# Swaps in a nanobody against a DUF1492 domain-containing protein

The target is a DUF1492 domain-containing protein from Eubacteriales.

Target sequence: MTDKELSQQAKDYFAQIRKTDRLIQRLKGTVATLRSGLTSQSYELKPDKVQSSGAKNPLESTMIKILDLERQITARIDELATMRNDTFSMIKNVPDLDQQNILIGRYIQLKEWDDIAAELSFSPKWVLKLHGKALLEFYKGNQEFFEKRLKATCEG

Starting nanobody, numbered sequentially rather than by an antibody scheme: DVQLVESGGGLVQAGGSLRVSCAASGRTFSLLAMGWFRQAPGKEREFVAAIIWSTGSTYYADSVKGRFTISRDSAKNTVYLQMNSLKPEDTAVYYCAAINRRRPPPSSLIDEVDYWGQGTQVTVSS

The predicted pose of the binder on its target:
Amino acid sequence: MTDKELSQQAKDYFAQIRKTDRLIQRLKGTVATLRSGLTSQSYELKPDKVQSSGAKNPLESTMIKILDLERQITARIDELATMRNDTFSMIKNVPDLDQQNILIGRYIQLKEWDDIAAELSFSPKWVLKLHGKALLEFYKGNQEFFEKRLKATCEG
Amino acid sequence: DVQLVESGGGLVQAGGSLRVSCAASGRTFSLLAMGWFRQAPGKEREFVAAIIWSTGSTYYADSVKGRFTISRDSAKNTVYLQMNSLKPEDTAVYYCAAINRRRPPPSSLIDEVDYWGQGTQVTVSS
Repeated sequence: MTDKELSQQAKDYFAQIRKTDRLIQRLKGTVATLRSGLTSQSYELKPDKVQSSGAKNPLESTMIKILDLERQITARIDELATMRNDTFSMIKNVPDLDQQNILIGRYIQLKEWDDIAAELSFSPKWVLKLHGKALLEFYKGNQEFFEKRLKATCEG
Repeated sequence: DVQLVESGGGLVQAGGSLRVSCAASGRTFSLLAMGWFRQAPGKEREFVAAIIWSTGSTYYADSVKGRFTISRDSAKNTVYLQMNSLKPEDTAVYYCAAINRRRPPPSSLIDEVDYWGQGTQVTVSS
């Protein structure tokens, strides 16, 4: 495999962390929309209406949907925590400390490039260049992990 | 498994306040939500309030909205229900309830509940 292909494997791995975070935010947004519907009270329409046994009311059916989404959010938060712990350990296999700090800032701390550059006293352009090198070194420092990951994908 | 222990029930005059507590023990890391149901004599058990463990989001039945506040002390795995402006219609046995995060979607809220407490009596006199 070429260095570009190795770096892409590392890039795809790191992309999962940010994708999981985005999914959590989207699910939270969906919950917020459903909660707003409960607050808006569009409505218990008939004050004199008697609820039948076995029929769901609008609060109950909406809360069941919310509970299912909260279950998914909780599962994704747990998944993200596990990934970040594993990833932090793997970043330590990168020999260069500047490269480690860039990977930690981007993928553990979820910072934007300009914030990382400011913290490390680098130009944003230099941060991006070091990031490219860091992806390759991340793969090389964790080669057994990536080889198992590729093998499991082909067999699955 | 999870065990739930309620406390803080009692007798209070209309317009008064009361706080009930529910302490959770056991495999509390598996919980999605905790909350309260109540059952008045001759009536079905009804939803009162809930709090989501991971997000802290709160939900209330319309009959108690604005009067009751659910909260959590995560360090103690304890859920509180602060009941203000109590009415005789609030008289019931209050049951602590908990929901496991790995349960499949249910058909009703009461069927969602995986763990029940033994209940605590709240009596509101006029």

All structures and binding outcomes here are computed predictions, and none has been measured in an assay.

1. Applied to the starting design, p.Ile52Lys/p.Ser107Trp/p.Leu109Arg is predicted to disfavor binding. Two hydrophobic side chains, in CDR2 and CDR3, become positively charged, and a CDR3 serine becomes a bulky aromatic. Neither nanobody can be placed reliably on the target, so contacts cannot explain the loss. The starting design is kept.

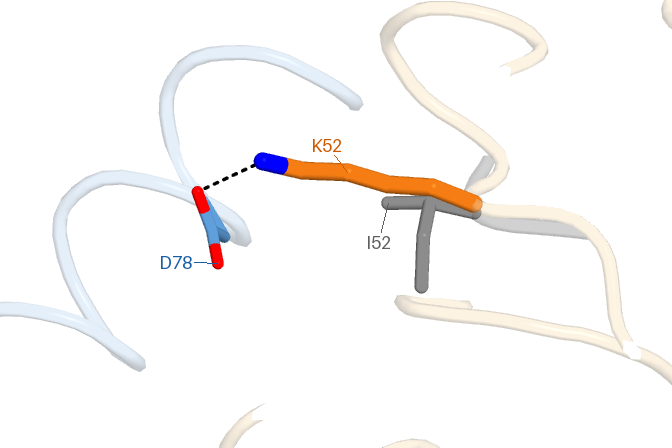
The p.Ile52Lys swap near target Asp78, with the old binder laid onto the new pose, the old side chain gray, the new one orange and the target residue blue. The close-ups each come from a single predicted structure, whose polar contacts are dashed; the text counts only contacts that most of the models share.

2. If p.Tyr59Arg/p.Arg103Tyr is tested, it should come out behind the starting design. CDR2 trades an aromatic ring for a positive charge, and CDR3 does the reverse. The binding mode remains uncertain, and both swaps are dropped.

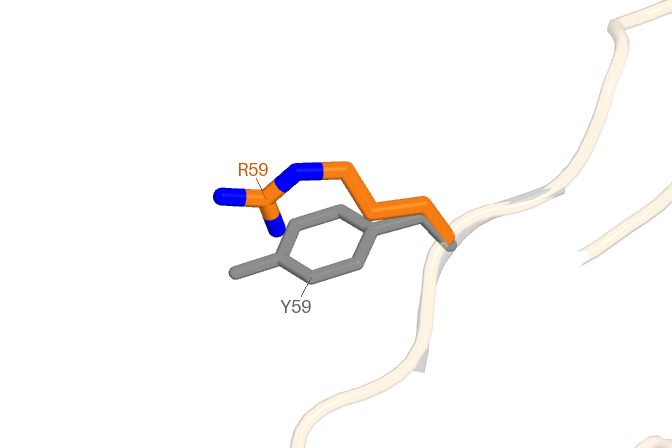
The p.Tyr59Arg swap, with the old binder laid onto the new pose and no target residue near enough to draw.

3. With p.Pro105Phe/p.Ser107Thr in place, the target is predicted to be engaged about as well as by the starting design. CDR3 loses a rigid proline and gains an aromatic ring and a methyl group, but still the nanobody finds no convincing orientation. The starting design stays.

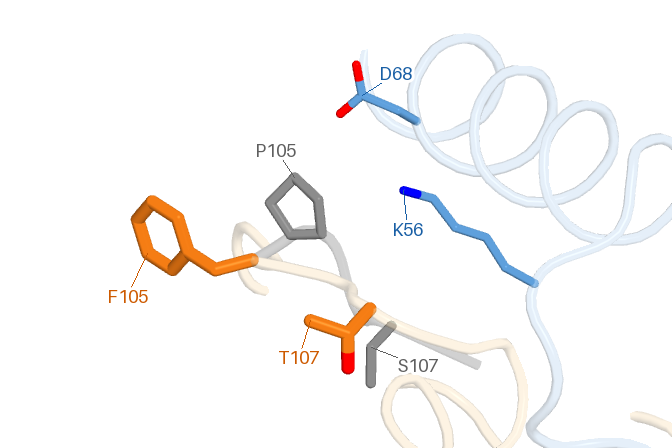
The p.Pro105Phe/p.Ser107Thr swaps with target Lys56 and Asp68.

4. Introducing p.Ser54Leu/p.Ser57Asp raises the predicted affinity, and this mutant becomes the best design so far. There is now an interface to read. In CDR2, Leu54 grazes target Ile73, Thr74 and Ile77, while Asp57 rests against target Arg35. An acid plausibly suits that arginine, although it also sits near the like charge of target Glu70. Either swap could be responsible for the gain.

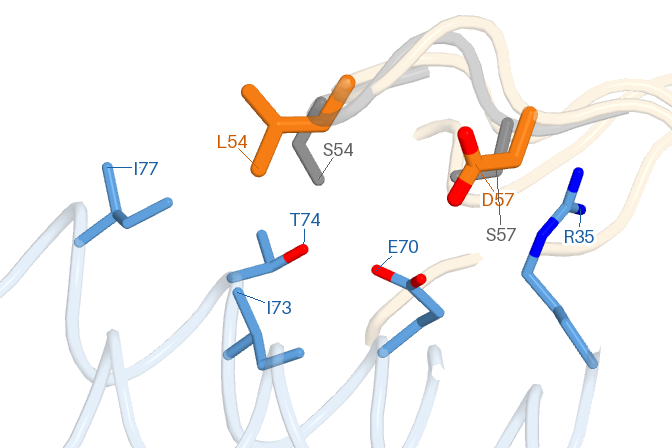
The p.Ser54Leu/p.Ser57Asp swaps with target Arg35, Glu70, Ile73, Thr74 and Ile77.

5. The calculations indicate that p.Ile52His/p.Thr58Tyr strongly disfavors complex formation relative to mutant 4, which is kept. Beforehand, Ile52 in CDR2 lies against target Glu70, and Thr58 makes a backbone hydrogen bond to target Arg35. Afterwards, the nanobody has no dependable placement. A polar ring may substitute poorly for isoleucine, or the large tyrosine may shift the backbone.

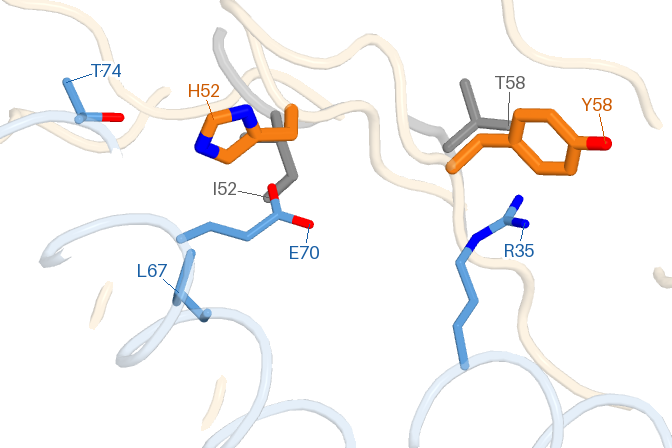
The p.Ile52His/p.Thr58Tyr swaps with target Arg35, Leu67, Glu70 and Thr74.

6. For p.Leu54Arg/p.Arg101Lys, the predicted outcome is a large gain of affinity, making this the best design so far. Where Leu54 only skimmed the surface, Arg54 forms a salt bridge with target Glu70 and lies along target Ile73 and Lys28, despite the latter's positive charge. Binder Asp57 is also no longer close to Glu70. In CDR3, Lys101 keeps the arginine's contact with target Thr74 but lacks its salt bridge to Asp78. The contacts point to Arg54, though the two swaps are not separated.

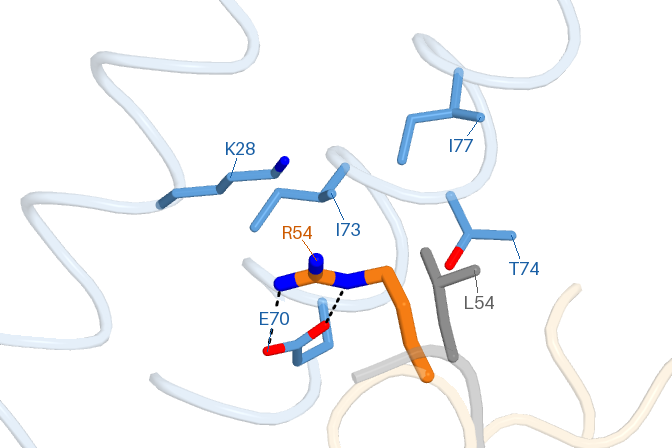
The p.Leu54Arg swap with target Lys28, Glu70, Ile73, Thr74 and Ile77.

7. Applied to the best design so far, p.Lys101Leu/p.Glu112Leu is roughly binding-neutral in the prediction, and is not adopted. Leu101 loses target Thr74 and only brushes Arg71. Also in CDR3, Glu112 had contacted target Leu67 and paired with Arg71, whereas Leu112 leans on target Ile64. The new hydrophobic contact may compensate, or the lost interactions may be worth little.

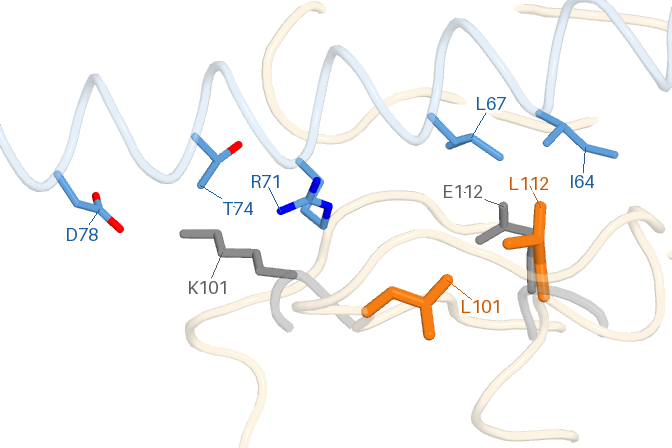
The p.Lys101Leu/p.Glu112Leu swaps with target Ile64, Leu67, Arg71, Thr74 and Asp78.

8. If p.Arg54Tyr/p.Ser107Thr is tested, it should fall behind mutant 6, which stays. Tyr54 gives up the salt bridge and packing of the arginine for a glancing contact with target Thr74, and binder Asp57 is again near target Glu70. Position 107 in CDR3 hardly reaches target Ile64 with either side chain, although binder Pro106 now settles against it. The loss probably comes from position 54.

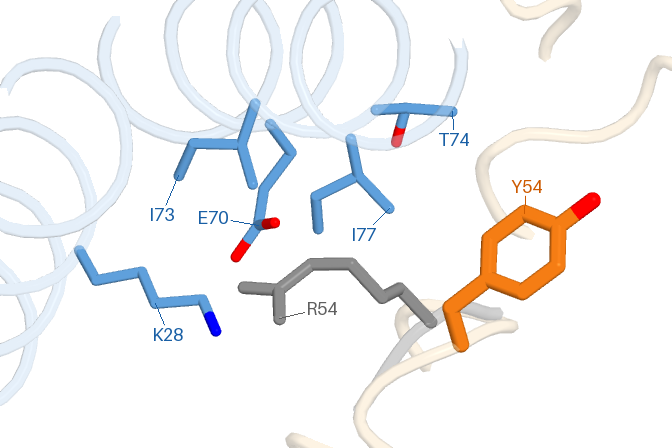
The p.Arg54Tyr swap with target Lys28, Glu70, Ile73, Thr74 and Ile77.

9. With p.Arg54Phe/p.Asn100Asp/p.Leu109Ile in place, the modelled engagement is far worse than for mutant 6, and the swaps are discarded. No reliable pose remains, so only the old contacts offer clues. Phenylalanine cannot replace the salt bridge to target Glu70, while Asn100 in CDR3 had only grazed target Arg71. Binder Leu109 had packed against target Glu60 and Met63, with a backbone hydrogen bond to Glu60, an arrangement that a change in side-chain shape might disturb.

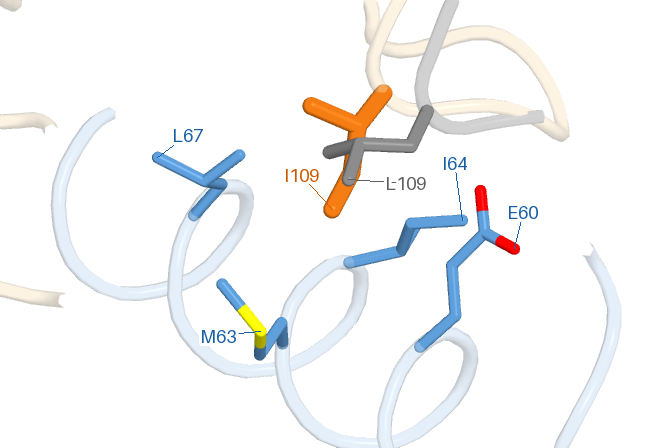
The p.Leu109Ile swap with target Glu60, Met63, Ile64 and Leu67.

10. Introducing p.Ile52Asn/p.Tyr59Glu sharply lowers the predicted affinity, so mutant 6 stands. Binder Tyr59 had hydrogen-bonded to target Arg35 and nestled among Arg35, Leu38, Met63 and Ile66. Glutamate seems a poor match for that largely hydrophobic patch, and asparagine may not reproduce the packing of Ile52 against target Glu70. The mutant's placement is too uncertain to tell which matters more.

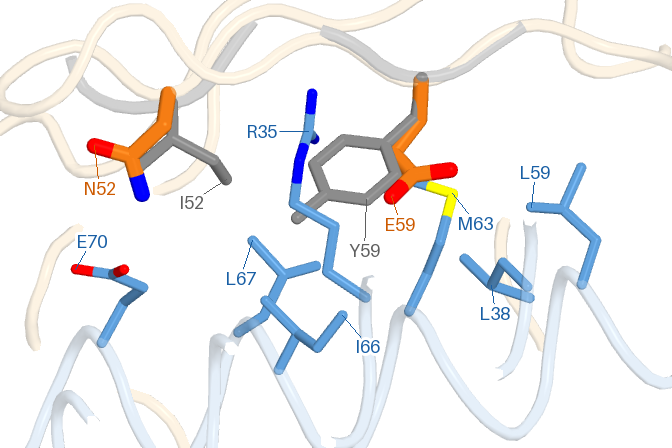
The p.Ile52Asn/p.Tyr59Glu swaps laid onto the earlier design's pose, with target Arg35, Leu38, Met63, Ile66 and Glu70 among the residues drawn.

11. The calculations indicate that p.Leu32Arg/p.Arg54Ser/p.Ser107Asn strongly disfavors complex formation, and mutant 6 is retained. In CDR1, Leu32 had fitted against target Leu67, Glu70 and Arg71. Arg32 hydrogen-bonds to the Leu67 backbone but presses its positive charge against Arg71. Ser54 scarcely reaches target Glu70, and Asn107 stays marginal at target Ile64. Binder Lys101 also loses target Thr74. New contacts, a hydrogen bond from binder Lys65 to target Ser42 and packing of binder Pro105 on Ile64, apparently cannot offset the likely repulsion and the missing salt bridge.

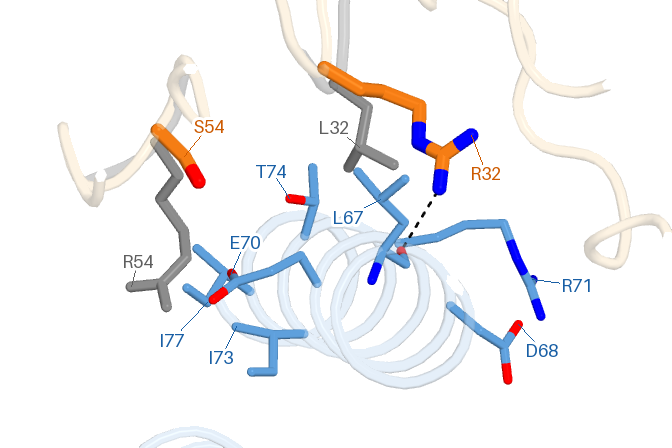
The p.Leu32Arg/p.Arg54Ser swaps with target residues including Leu67, Glu70, Arg71 and Ile73.

12. For p.Arg54His/p.Lys101Gln, the prediction is a loss of affinity against mutant 6, so neither swap is kept. His54 still touches target Glu70 and hydrogen-bonds to it, but the salt bridge and the contacts with target Lys28 and Ile73 are gone, and binder Asp57 is back near Glu70. Gln101 preserves the contact with target Thr74. This suggests that a hydrogen bond at position 54 does not replace arginine's charge and reach.

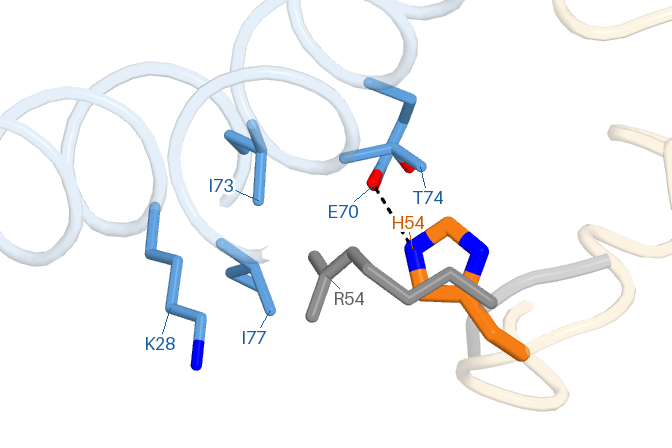
The p.Arg54His swap with target Lys28, Glu70, Ile73, Thr74 and Ile77.

13. Applied to mutant 6, p.Ile52Phe/p.Leu109Glu is predicted to disfavor binding heavily, and is dropped. The complex is no longer well defined. Judging from the earlier pose, Glu109 would bring an acid up to target Glu60 and remove a hydrophobic partner from Met63. Phe52 may also be the wrong shape for the space isoleucine fills beside target Glu70.

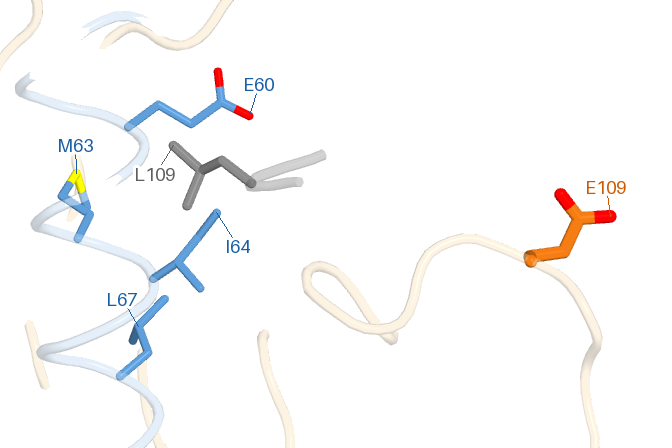
The p.Leu109Glu swap laid onto the earlier design's pose, with target Glu60, Met63, Ile64 and Leu67.

14. If p.Ile52His/p.Asp57Gln/p.Glu112Met is tested, it should come out far behind mutant 6, which remains in place. The replaced residues had met target Glu70, Arg35 and the Leu67 and Arg71 pair, respectively, and no trustworthy pose survives. Suspicion falls on position 52, since every mutant that replaces its isoleucine has fared worse, although always alongside other swaps.

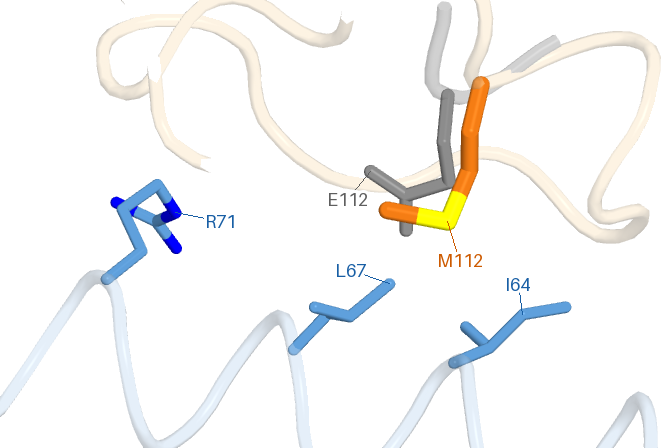
The p.Glu112Met swap with target Ile64, Leu67 and Arg71.

15. With p.Phe29Ser/p.Pro106Ala/p.Glu112Thr in place, the target is predicted to be engaged better than by mutant 6, and this becomes the best design so far. Position 29 in CDR1 has no persistent target contact before or after, and Ala106, like the proline, just brushes target Ile64. Thr112 loses the salt bridge to target Arg71 and most of the contact with Leu67. Binder Pro105 now rests on Ile64, while binder Asp57 approaches target Glu70. CDR3 may sit more comfortably, but the contacts do not clearly explain the gain.

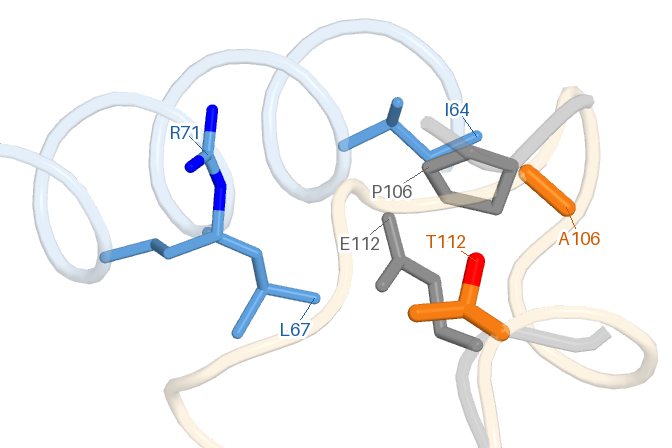
The p.Pro106Ala/p.Glu112Thr swaps with target Ile64, Leu67 and Arg71.

16. Introducing p.Ala50Gln/p.Arg54Tyr/p.Leu109Met lowers the computed affinity, so mutant 15 is kept. In CDR2, Gln50 exchanges a faint contact with target Met63 for packing on Leu67. Met109 keeps the leucine's contacts and also reaches Leu67, as binder Thr112 now does more firmly, and binder Arg103 gains a backbone hydrogen bond to target Arg71. However, Tyr54 only grazes target Thr74 and forfeits the Glu70 salt bridge. Binder Lys101 loses the bridge to target Asp78 that it makes in mutant 15, and binder Phe47 and Pro105 lose their packing on target Leu59 and Ile64. The additions seem not to repay these losses.

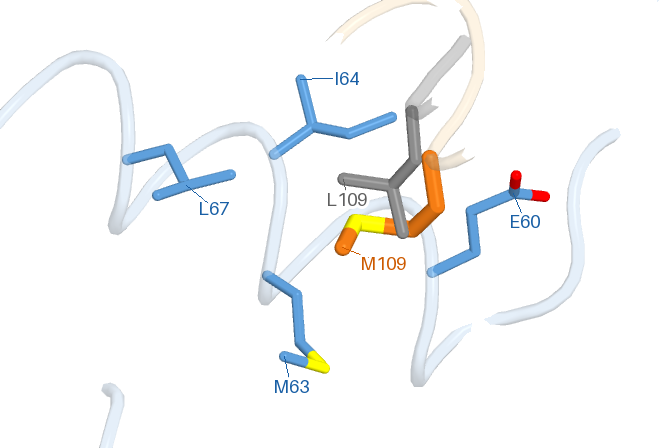
The p.Leu109Met swap with target Glu60, Met63, Ile64 and Leu67.

17. The calculations indicate that p.Lys101Arg/p.Arg103Tyr is about neutral toward complex formation, leaving mutant 15 in place. Arg101 contacts target Thr74 and pairs with Asp78 just as the lysine does, and position 103 only skims target Arg71 either way. The two basic residues look interchangeable at 101, which supports Arg54 as the source of the gain in mutant 6.

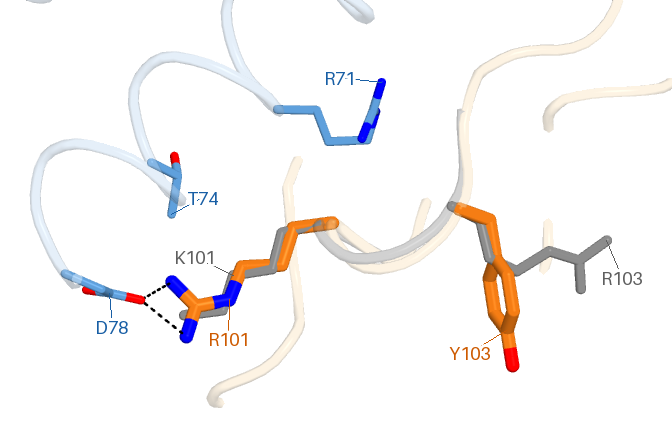
The p.Lys101Arg/p.Arg103Tyr swaps with target Arg71, Thr74 and Asp78.

18. For p.Tyr59Phe/p.Ala106Val/p.Ile110Asn, the predicted affinity is essentially unchanged from mutant 15, and the swaps are not carried forward. Phe59 loses the hydrogen bond and packing with target Arg35 but stays against Leu38, Met63 and Ile66, suggesting that the ring matters more than the hydroxyl. In CDR3, Val106 remains peripheral to target Ile64, and Asn110 gives up only a faint contact with target Glu60.

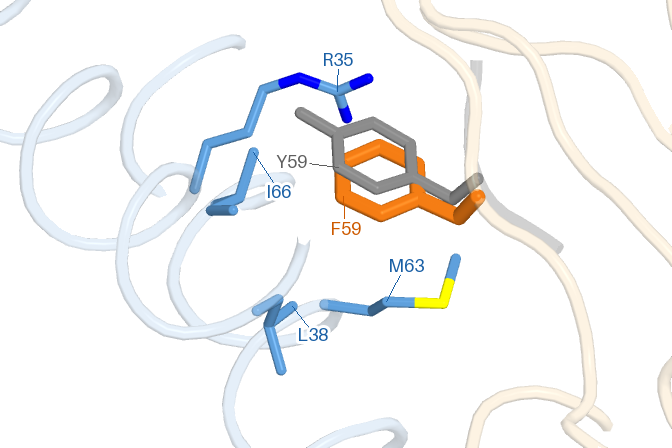
The p.Tyr59Phe swap with target Arg35, Leu38, Met63 and Ile66.

The best design overall is mutant 15, which differs from the start by p.Phe29Ser/p.Ser54Arg/p.Ser57Asp/p.Arg101Lys/p.Pro106Ala/p.Glu112Thr. It is predicted to bind far better than the starting nanobody, with a confidently modelled interface.

Final sequence: DVQLVESGGGLVQAGGSLRVSCAASGRTSSLLAMGWFRQAPGKEREFVAAIIWRTGDTYYADSVKGRFTISRDSAKNTVYLQMNSLKPEDTAVYYCAAINKRRPPASSLIDTVDYWGQGTQVTVSS

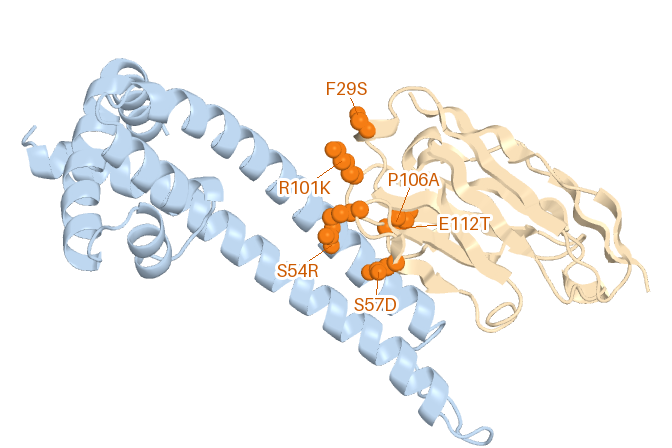
The whole final complex, with the target pale blue, the binder pale orange and the side chains that differ from the start as orange spheres.

On this helical surface, the predictions favor hydrophobic packing supported by well-placed positive charges, though every mutant combines swaps and single-position preferences are inferred. The clearest is for arginine at binder position 54, which pairs with target Glu70 and reaches Ile73. The predictions also favor keeping Ile52 against Glu70, an aromatic ring at 59 on target Leu38, Met63 and Ile66, Leu32 against target Leu67, Glu70 and Arg71, and Leu109 against target Glu60 and Met63.

Around these, binder Asp57 and the Thr58 backbone meet target Arg35, and lysine or arginine at 101 can pair with target Asp78. Framework Phe47 covers target Leu59 and Met63, while Ile99 and Pro105 in CDR3 cover target Leu67, Ile64 and Asp68. Binder positions 106 and 110 look tolerant, and the salt bridge from 112 appears dispensable. The predictions argue against replacing Arg54 or Ile52, putting an acid at 59 or either charge at 109, and setting a positive charge at 32 beside target Arg71.